# Editing a minibinder against archaeal SRP54

The binder covers a mostly helical surface of the archaeal signal recognition particle 54 kDa protein (SRP54), where methionines, leucines and aromatic rings lie among charged side chains.

Target sequence: MVKDDQLEQQEERMERWRYVIQSMTKEEKADPDIINASRVKRIARGSGWPEHEVKELLKAYKNSKTMMKASKGRQLQGMLRKMGL

Starting binder, 92 residues: PSPAEAAAEAEEARDAVDLSPRMRRVFRSMARGKLRAAIRTKDKGERFMLLFETAELKFALKNKRLFPPSLGSFPEFLDHMREALRRVRRAQ

Modelled complex:
């Protein structure tokens, strides 16, 4: 039986990020690029989590977009080749 | 169309998902396969990537796009990852 602490850490982090996101305005959720240091401080206060958690979410979101774009390209290309398109 | 127009159309097409009944069946099959691979693998990095891809396909099936464009969509994407994670943990 293999335990995977990385997956547990991901689940706990996803839960924290839900609270952080809930403290954002609609405009911040739609365009995270507008979130400056002042907004990070307000979001942290509203969520009950430290500022570094807000910064980690923003970093993870940016990294996730980059990784998903790379995966999307490969998935679509493979599917199209299998269909002979 | 000009090469520039073709490139712009290809970029828009990468963000759009065709949800015809045939394409939905393909996406569901791919998601199941990636989830099964995530259950079998011992490589933590491969498992994380397979769970991420599973969530992407499930998100696209529900939301007509391959990636959340904003933090407003991120909680639903995380729900798909959490469900996939629960499936892996129960299987092990």
């Amino acid at each position: 039986m293999v335990k995977d602490d990385q997956l547990e850490q991901q689940e706990e982090r996803m839960e924290r990020w839900r609270y952080v996101i809930q403290s954002m305005t609609k405009e911040e959720k739609a365009d995270p690029d507008i979130i400056n240091a002042s907004r990070v401080k307000r979001i942290a206060r509203g969520s009950g989590w430290p500022e570094h958690e807000v910064k980690e979410l923003l970093k993870a979101y940016k990294n996730s977009k980059t990784m998903m774009k790379a995966s999307k390209g490969r998935q679509l290309q493979g599917m199209l080749r299998k269909m002979g398109l | 169309p000009s090469p520039a127009e073709a490139a712009a159309e290809a970029e828009e097409a990468r963000d759009a998902v065709d949800l015809s009944p045939r394409m939905r069946r393909v996406f569901r099959s791919m998601a199941r396969g990636k989830l099964r691979a995530a259950i079998r693998t011992k490589d933590k990095g491969e498992r994380f990537m397979l769970l991420f891809e599973t969530a992407e396909l499930k998100f696209a099936l529900k939301n007509k796009r391959l990636f959340p464009p904003s933090l407003g969509s991120f909680p639903e994407f995380l729900d798909h990852m959490r469900e996939a994670l629960r499936r892996v943990r129960r299987a092990q």

Every structure and outcome here comes from a model's prediction, not from an experiment.

Initially, binder helix 4 runs along target L7, M14, W17 and Y61, helix 3 meets target M68, and helix 2 covers target M79 and M83. Each design edits the best binder so far, called the reference, and is compared with it. Edits carry forward only when a design becomes the reference.

## The end of helix 4 and the central patch

Adding R89Y to the binder should make predicted binding much tighter. The arginine, late in helix 4, forms a salt bridge with target E8, whereas the tyrosine lies against target L7 and hydrogen bonds to Q6. A ring with a polar tip may suit that mixed surface, but the binder also shifts, giving helix 2 new contacts with target K82 and M83, so the benefit need not be local. This becomes the reference.

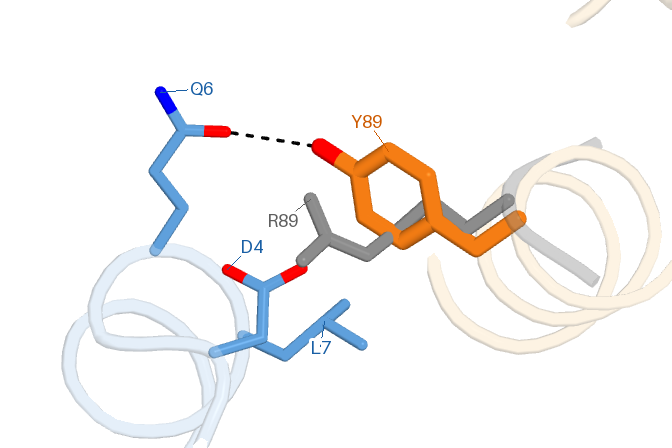
R89Y near target D4, Q6 and L7, with the old side chain gray, the new one orange and target residues blue. Dashes in these pictures mark polar contacts in a single prediction; the discussion ignores those that don't recur across predictions.

The F52L, E56D, F74W variant is predicted to bind the target far worse. In helix 3, the smaller L52 keeps target M67 but loses S64 and M68, while the shorter D56 loses hydrogen bonds to target S71 and Q75. In helix 4, W74 gives up target A60 and S64. Poorer coverage of the center is a plausible cause, though no edit is isolated.

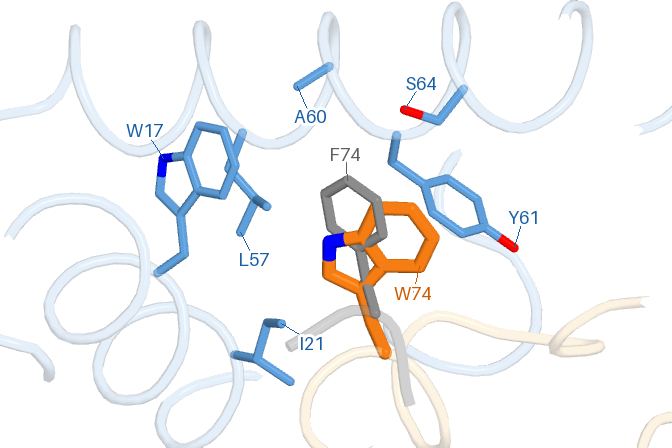
F74W among target W17, L57, A60, Y61 and S64.

With E56M and S70N, the binder may well bind more avidly, according to the prediction. Binder M56 stays against target M68 without the glutamate's hydrogen bonds, a reasonable match of two flexible, nonpolar side chains. Binder loop residue 70, previously marginal, now meets target A30 and makes a backbone hydrogen bond with Y61. Either edit could be responsible, and both enter the reference.

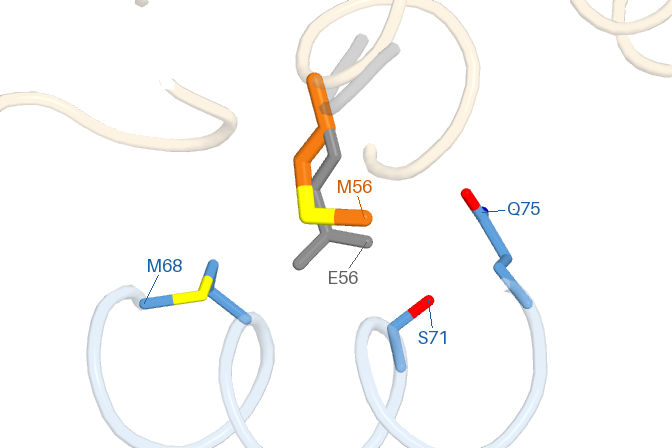
E56M beside target M68, S71 and Q75.

Adding P68I and Y89R is expected to make binding much weaker. In the reference, loop residue P68 has a backbone hydrogen bond with target Y61, and Y89 now rests on target K3. The variant cannot be placed reliably, so there are no new contacts to interpret.

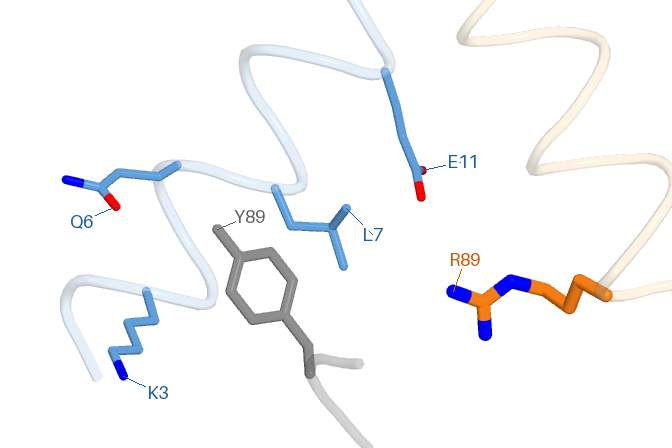
Y89R overlaid on the reference pose, near target K3, Q6, L7 and E11.

The variant with Y89R alone probably binds far worse, as modelled. The arginine trades target K3 for contact with L7 and a salt bridge to E11. That sounds attractive, but the binder adopts a different pose, suggesting that tyrosine helps hold this version in place.

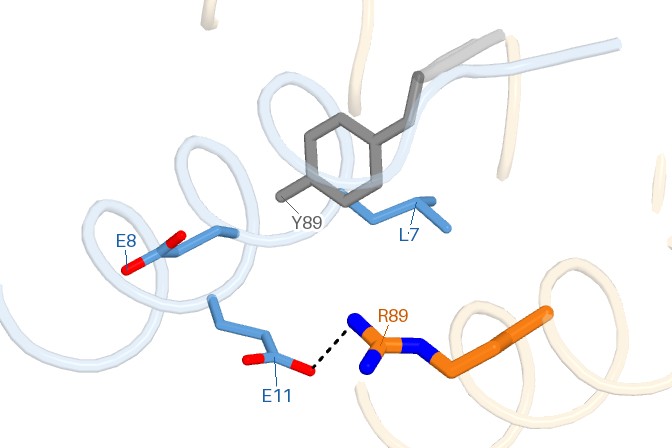
Y89R with target L7, E8 and E11, the old binder overlaid on the new pose.

## The start of helix 4 and the helix 2 flank

With F52P and L71I, the binder may well bind far less avidly, and the prediction settles on no dependable pose. Reference F52 covers target S64, M67 and M68, while L71 nestles among target M24, K29, P32 and Y61. Proline could disrupt helix 3, and isoleucine's branching near the backbone could fit poorly at the start of helix 4.

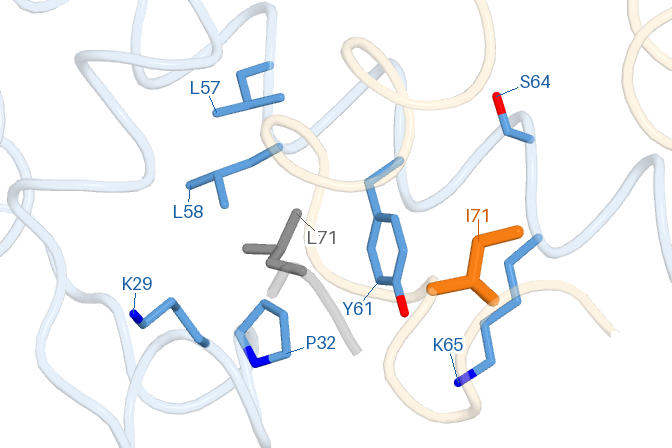
L71I overlaid on the reference pose, near target K29, P32, L57 and Y61.

Adding A4K, V26I and K34T should weaken computed binding greatly. In the reference, A4 in helix 1 has no lasting partner, and helix 2 residues V26 and K34 only graze target M79 and Q75, respectively. The variant's placement is uncertain, and these sparse contacts do not explain the loss.

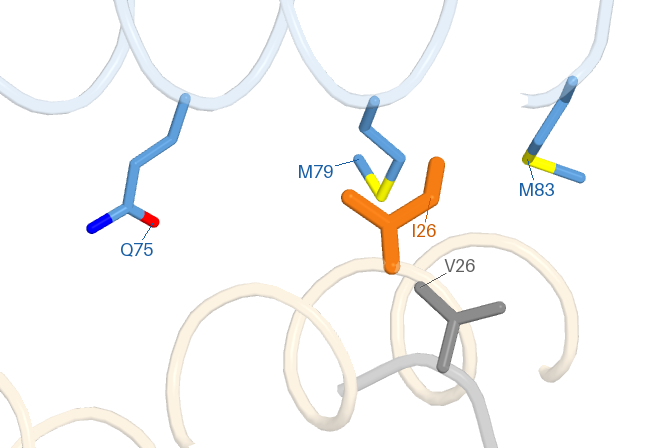
V26I overlaid on the reference pose, near target Q75, M79 and M83.

The G72W, F74V variant is expected to bind much worse. Early in helix 4, G72 only brushes target K29, while F74 lies against target L57, Y61 and S64. Afterward, W72 takes over target L57 and Y61, and V74 ends up at target R18 and I21 in a different pose. Moving the aromatic bulk along the helix seems to reseat the binder unfavorably.

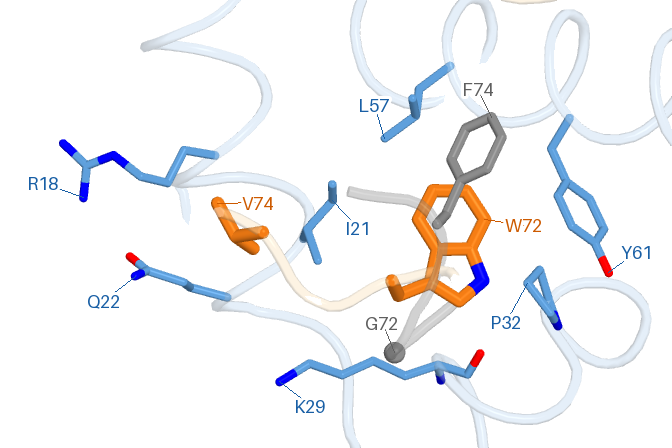
G72W and F74V among target R18, I21, K29, P32, L57 and Y61.

With A4E and M30E, the modelled binder may well bind less avidly. Binder position 4 still has no steady partner, while position 30 in helix 2 exchanges nonpolar contact with target M79 for a salt bridge to K82. A charge pair competing with water may not repay the lost packing, though A4E could also contribute.

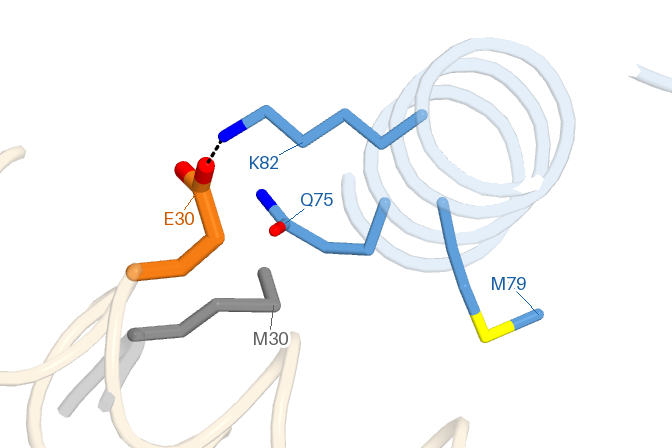
M30E beside target Q75, M79 and K82.

## The loops and the length of helix 4

Adding D15E and M81I should make predicted binding much weaker. Binder loop residue D15 pairs with target K72, and the longer glutamate loses that salt bridge despite having the same charge. Binder position 81 goes from no steady contact to skimming target M14, and the pose shifts. The lost bridge is a plausible cause, but it is not tested alone.

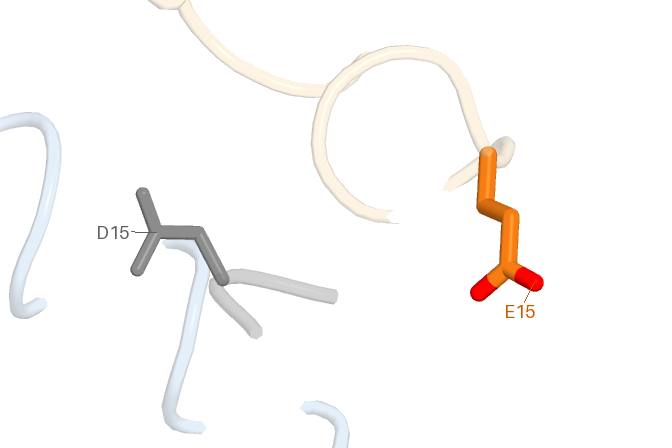
D15E, with the old binder overlaid on the new pose.

The F48Y, F67R, P75A variant is predicted to bind about equally. Binder residue 48 moves from target M67 to Q10, loop residue 67 loses target Y61, S64, K65 and M68, and residue 75 loses target R18 and loosens on I21. The binder shifts, and new contacts with target L76 and K82 may compensate. The reference stays.

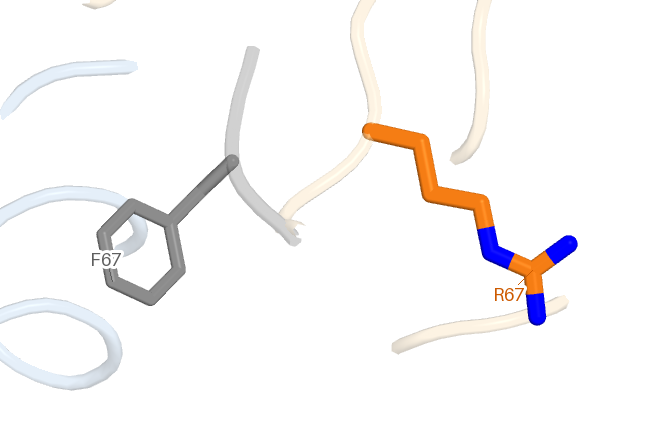
F67R, with the old binder overlaid on the new pose.

With L85I, the binder may well bind much as before, by prediction. This helix 4 position keeps target L7 and adds E11, as might be expected of a modest change between equally sized nonpolar side chains. The edit is not kept.

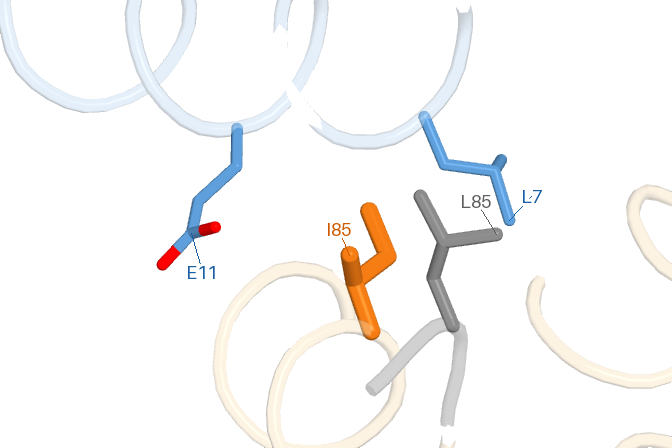
L85I beside target L7 and E11.

Adding P68I, L85I and Y89R together should make computed binding tighter. Binder I68 trades the backbone hydrogen bond with target Y61 for contact with K65, M68 and K69. Binder I85 spans target L7 and M14, and R89 leaves target K3 to form salt bridges with E8 and E11. All three edits enter the reference.

Notice that P68I with Y89R fares very badly, and L85I is the only difference here. An edit that is neutral alone matters in combination, perhaps by seating helix 4 so that the arginine reaches both glutamates.

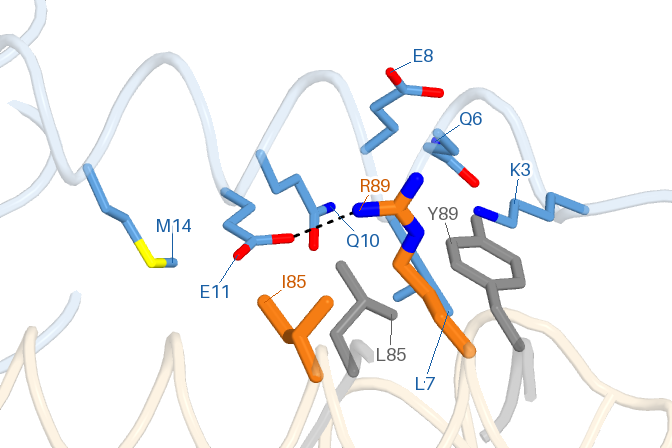
Y89R and L85I near target K3, L7, E8, E11 and M14.

## Around target Y61, M68 and M83

The R47D, L71F variant probably binds far worse, as the model finds no convincing placement. Reference R47 in helix 3 pairs with target D4, which an aspartate could repel. Reference L71 fits among target I21, M24, K29, P32 and Y61, where phenylalanine may be too bulky. The two effects cannot be separated.

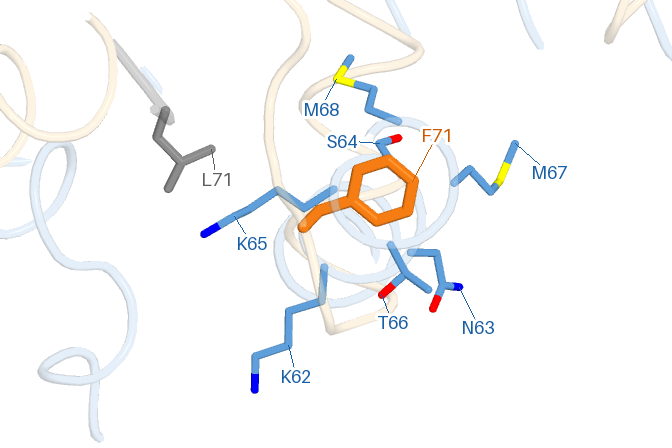
L71F overlaid on the reference pose, with target residues K62 through M68.

With M56E, I68P and G72S, the binder is expected to bind far less avidly. Reference M56 and I68 both touch target M68, and G72 sits at the edge of target K29. No reliable pose emerges, but a charge at 56 and a compact proline at 68 could undo that nonpolar cover.

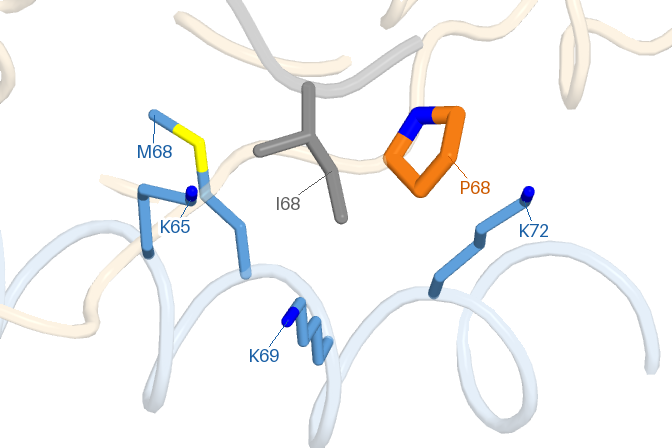
I68P overlaid on the reference pose, near target K65, M68, K69 and K72.

Adding R22K and M56E should make predicted binding much weaker, again without a trustworthy pose. Reference R22 in helix 2 touches target M83 and hydrogen bonds to its backbone, while M56 lies across target M68, S71 and K72. Sharing M56E with the previous design makes that edit a suspect, although earlier binders accommodate glutamate there.

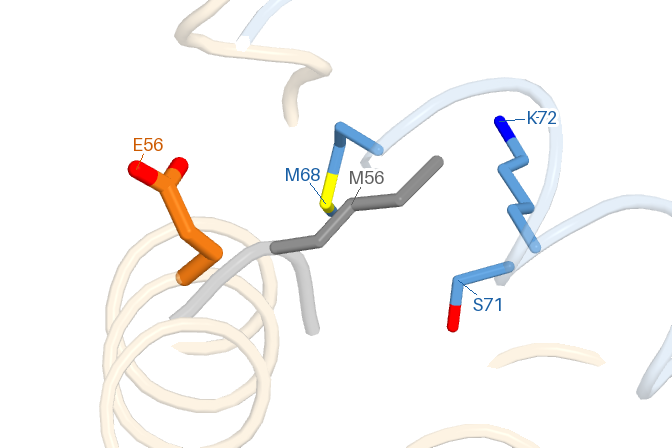
M56E beside target M68, S71 and K72.

The F27R, N70S, G72Y variant is predicted to bind far worse. Binder residue 27 leaves target M79 and only grazes L76, residue 70 loses its faint contacts, and Y72 reaches target Y61 and K65 as the pose shifts. Charge on the nonpolar face of helix 2, or bulk replacing glycine, could be responsible.

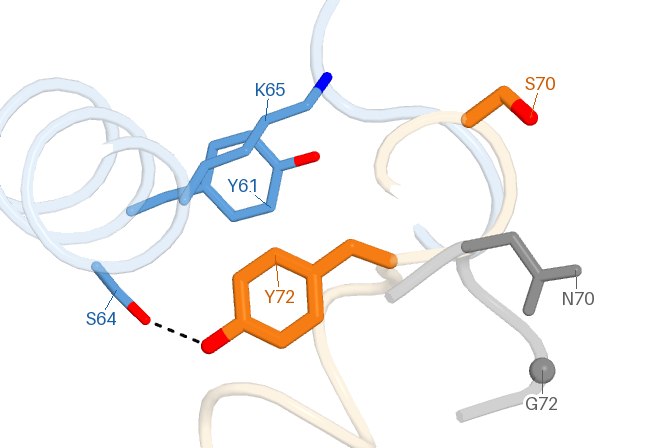
G72Y and N70S near target Y61, S64 and K65, the old binder overlaid on the new pose.

With R22K and N70S, the modelled binder may well bind more avidly. Binder K22 keeps target M83 without the hydrogen bond, and S70 remains lightly against target K29 and Y61. These local changes do not explain the gain, though elsewhere binder A4 now meets target K26 and E27, and binder Q92 hydrogen bonds to the backbone of target V2. Both edits are kept, and tolerance of R22K here adds to the suspicion of M56E.

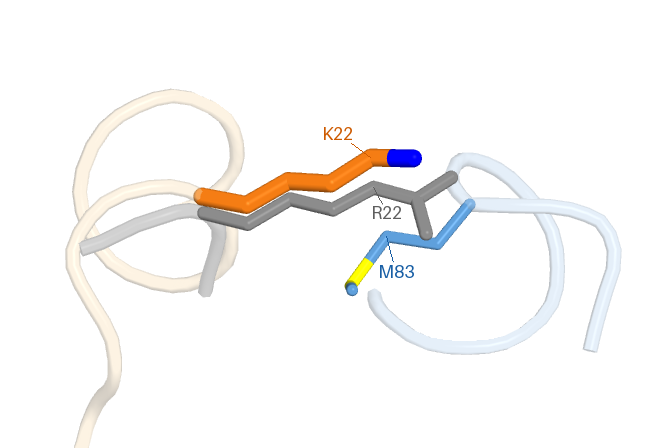
R22K beside target M83.

## The whole interface

This last design is the best overall and is predicted to bind far better than the start. Its net edits are R22K, E56M, P68I and L85I, since positions 70 and 89 return to their original residues.

Final binder: PSPAEAAAEAEEARDAVDLSPKMRRVFRSMARGKLRAAIRTKDKGERFMLLFETAMLKFALKNKRLFIPSLGSFPEFLDHMREAIRRVRRAQ

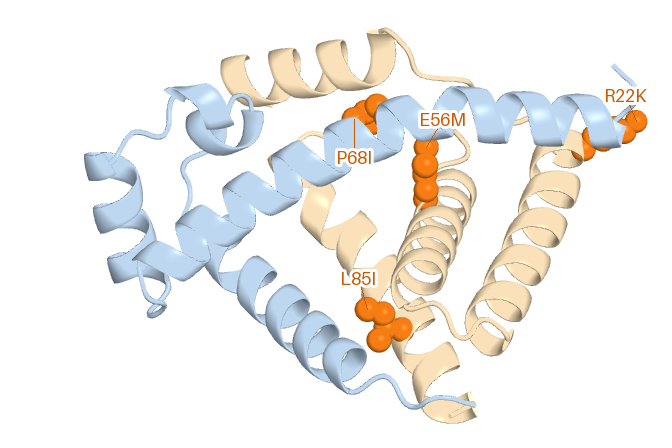
The final complex, with the target pale blue, the binder pale orange and side chains that differ from the start as orange spheres.

The predictions favor a broad nonpolar face on the binder. That means leucine at 71 beside target P32 and Y61, phenylalanine at 74 against target L57 and Y61, and F52, M56 and I68 around target M68. Binder L78 and I85 cover target M14, while V26, F27 and M30 cover target M79.

Around that face, they favor matched charges, with binder R47 at target D4, D79 at target R18, and R82, R86 and R89 along target E15, E11 and E8. Position 89 depends on its company: tyrosine is preferred with binder L85, while arginine does well with I68 and I85 together. Aspartate at 15, beside target K72, also looks worth keeping.

The predictions generally disfavor designs that put bulk at binder position 72, reshape 52, 71 or 74, reverse the charge at 47, or introduce charge at 27, 30 or 56. Those warnings come from combined edits, so each is an inference about the individual position.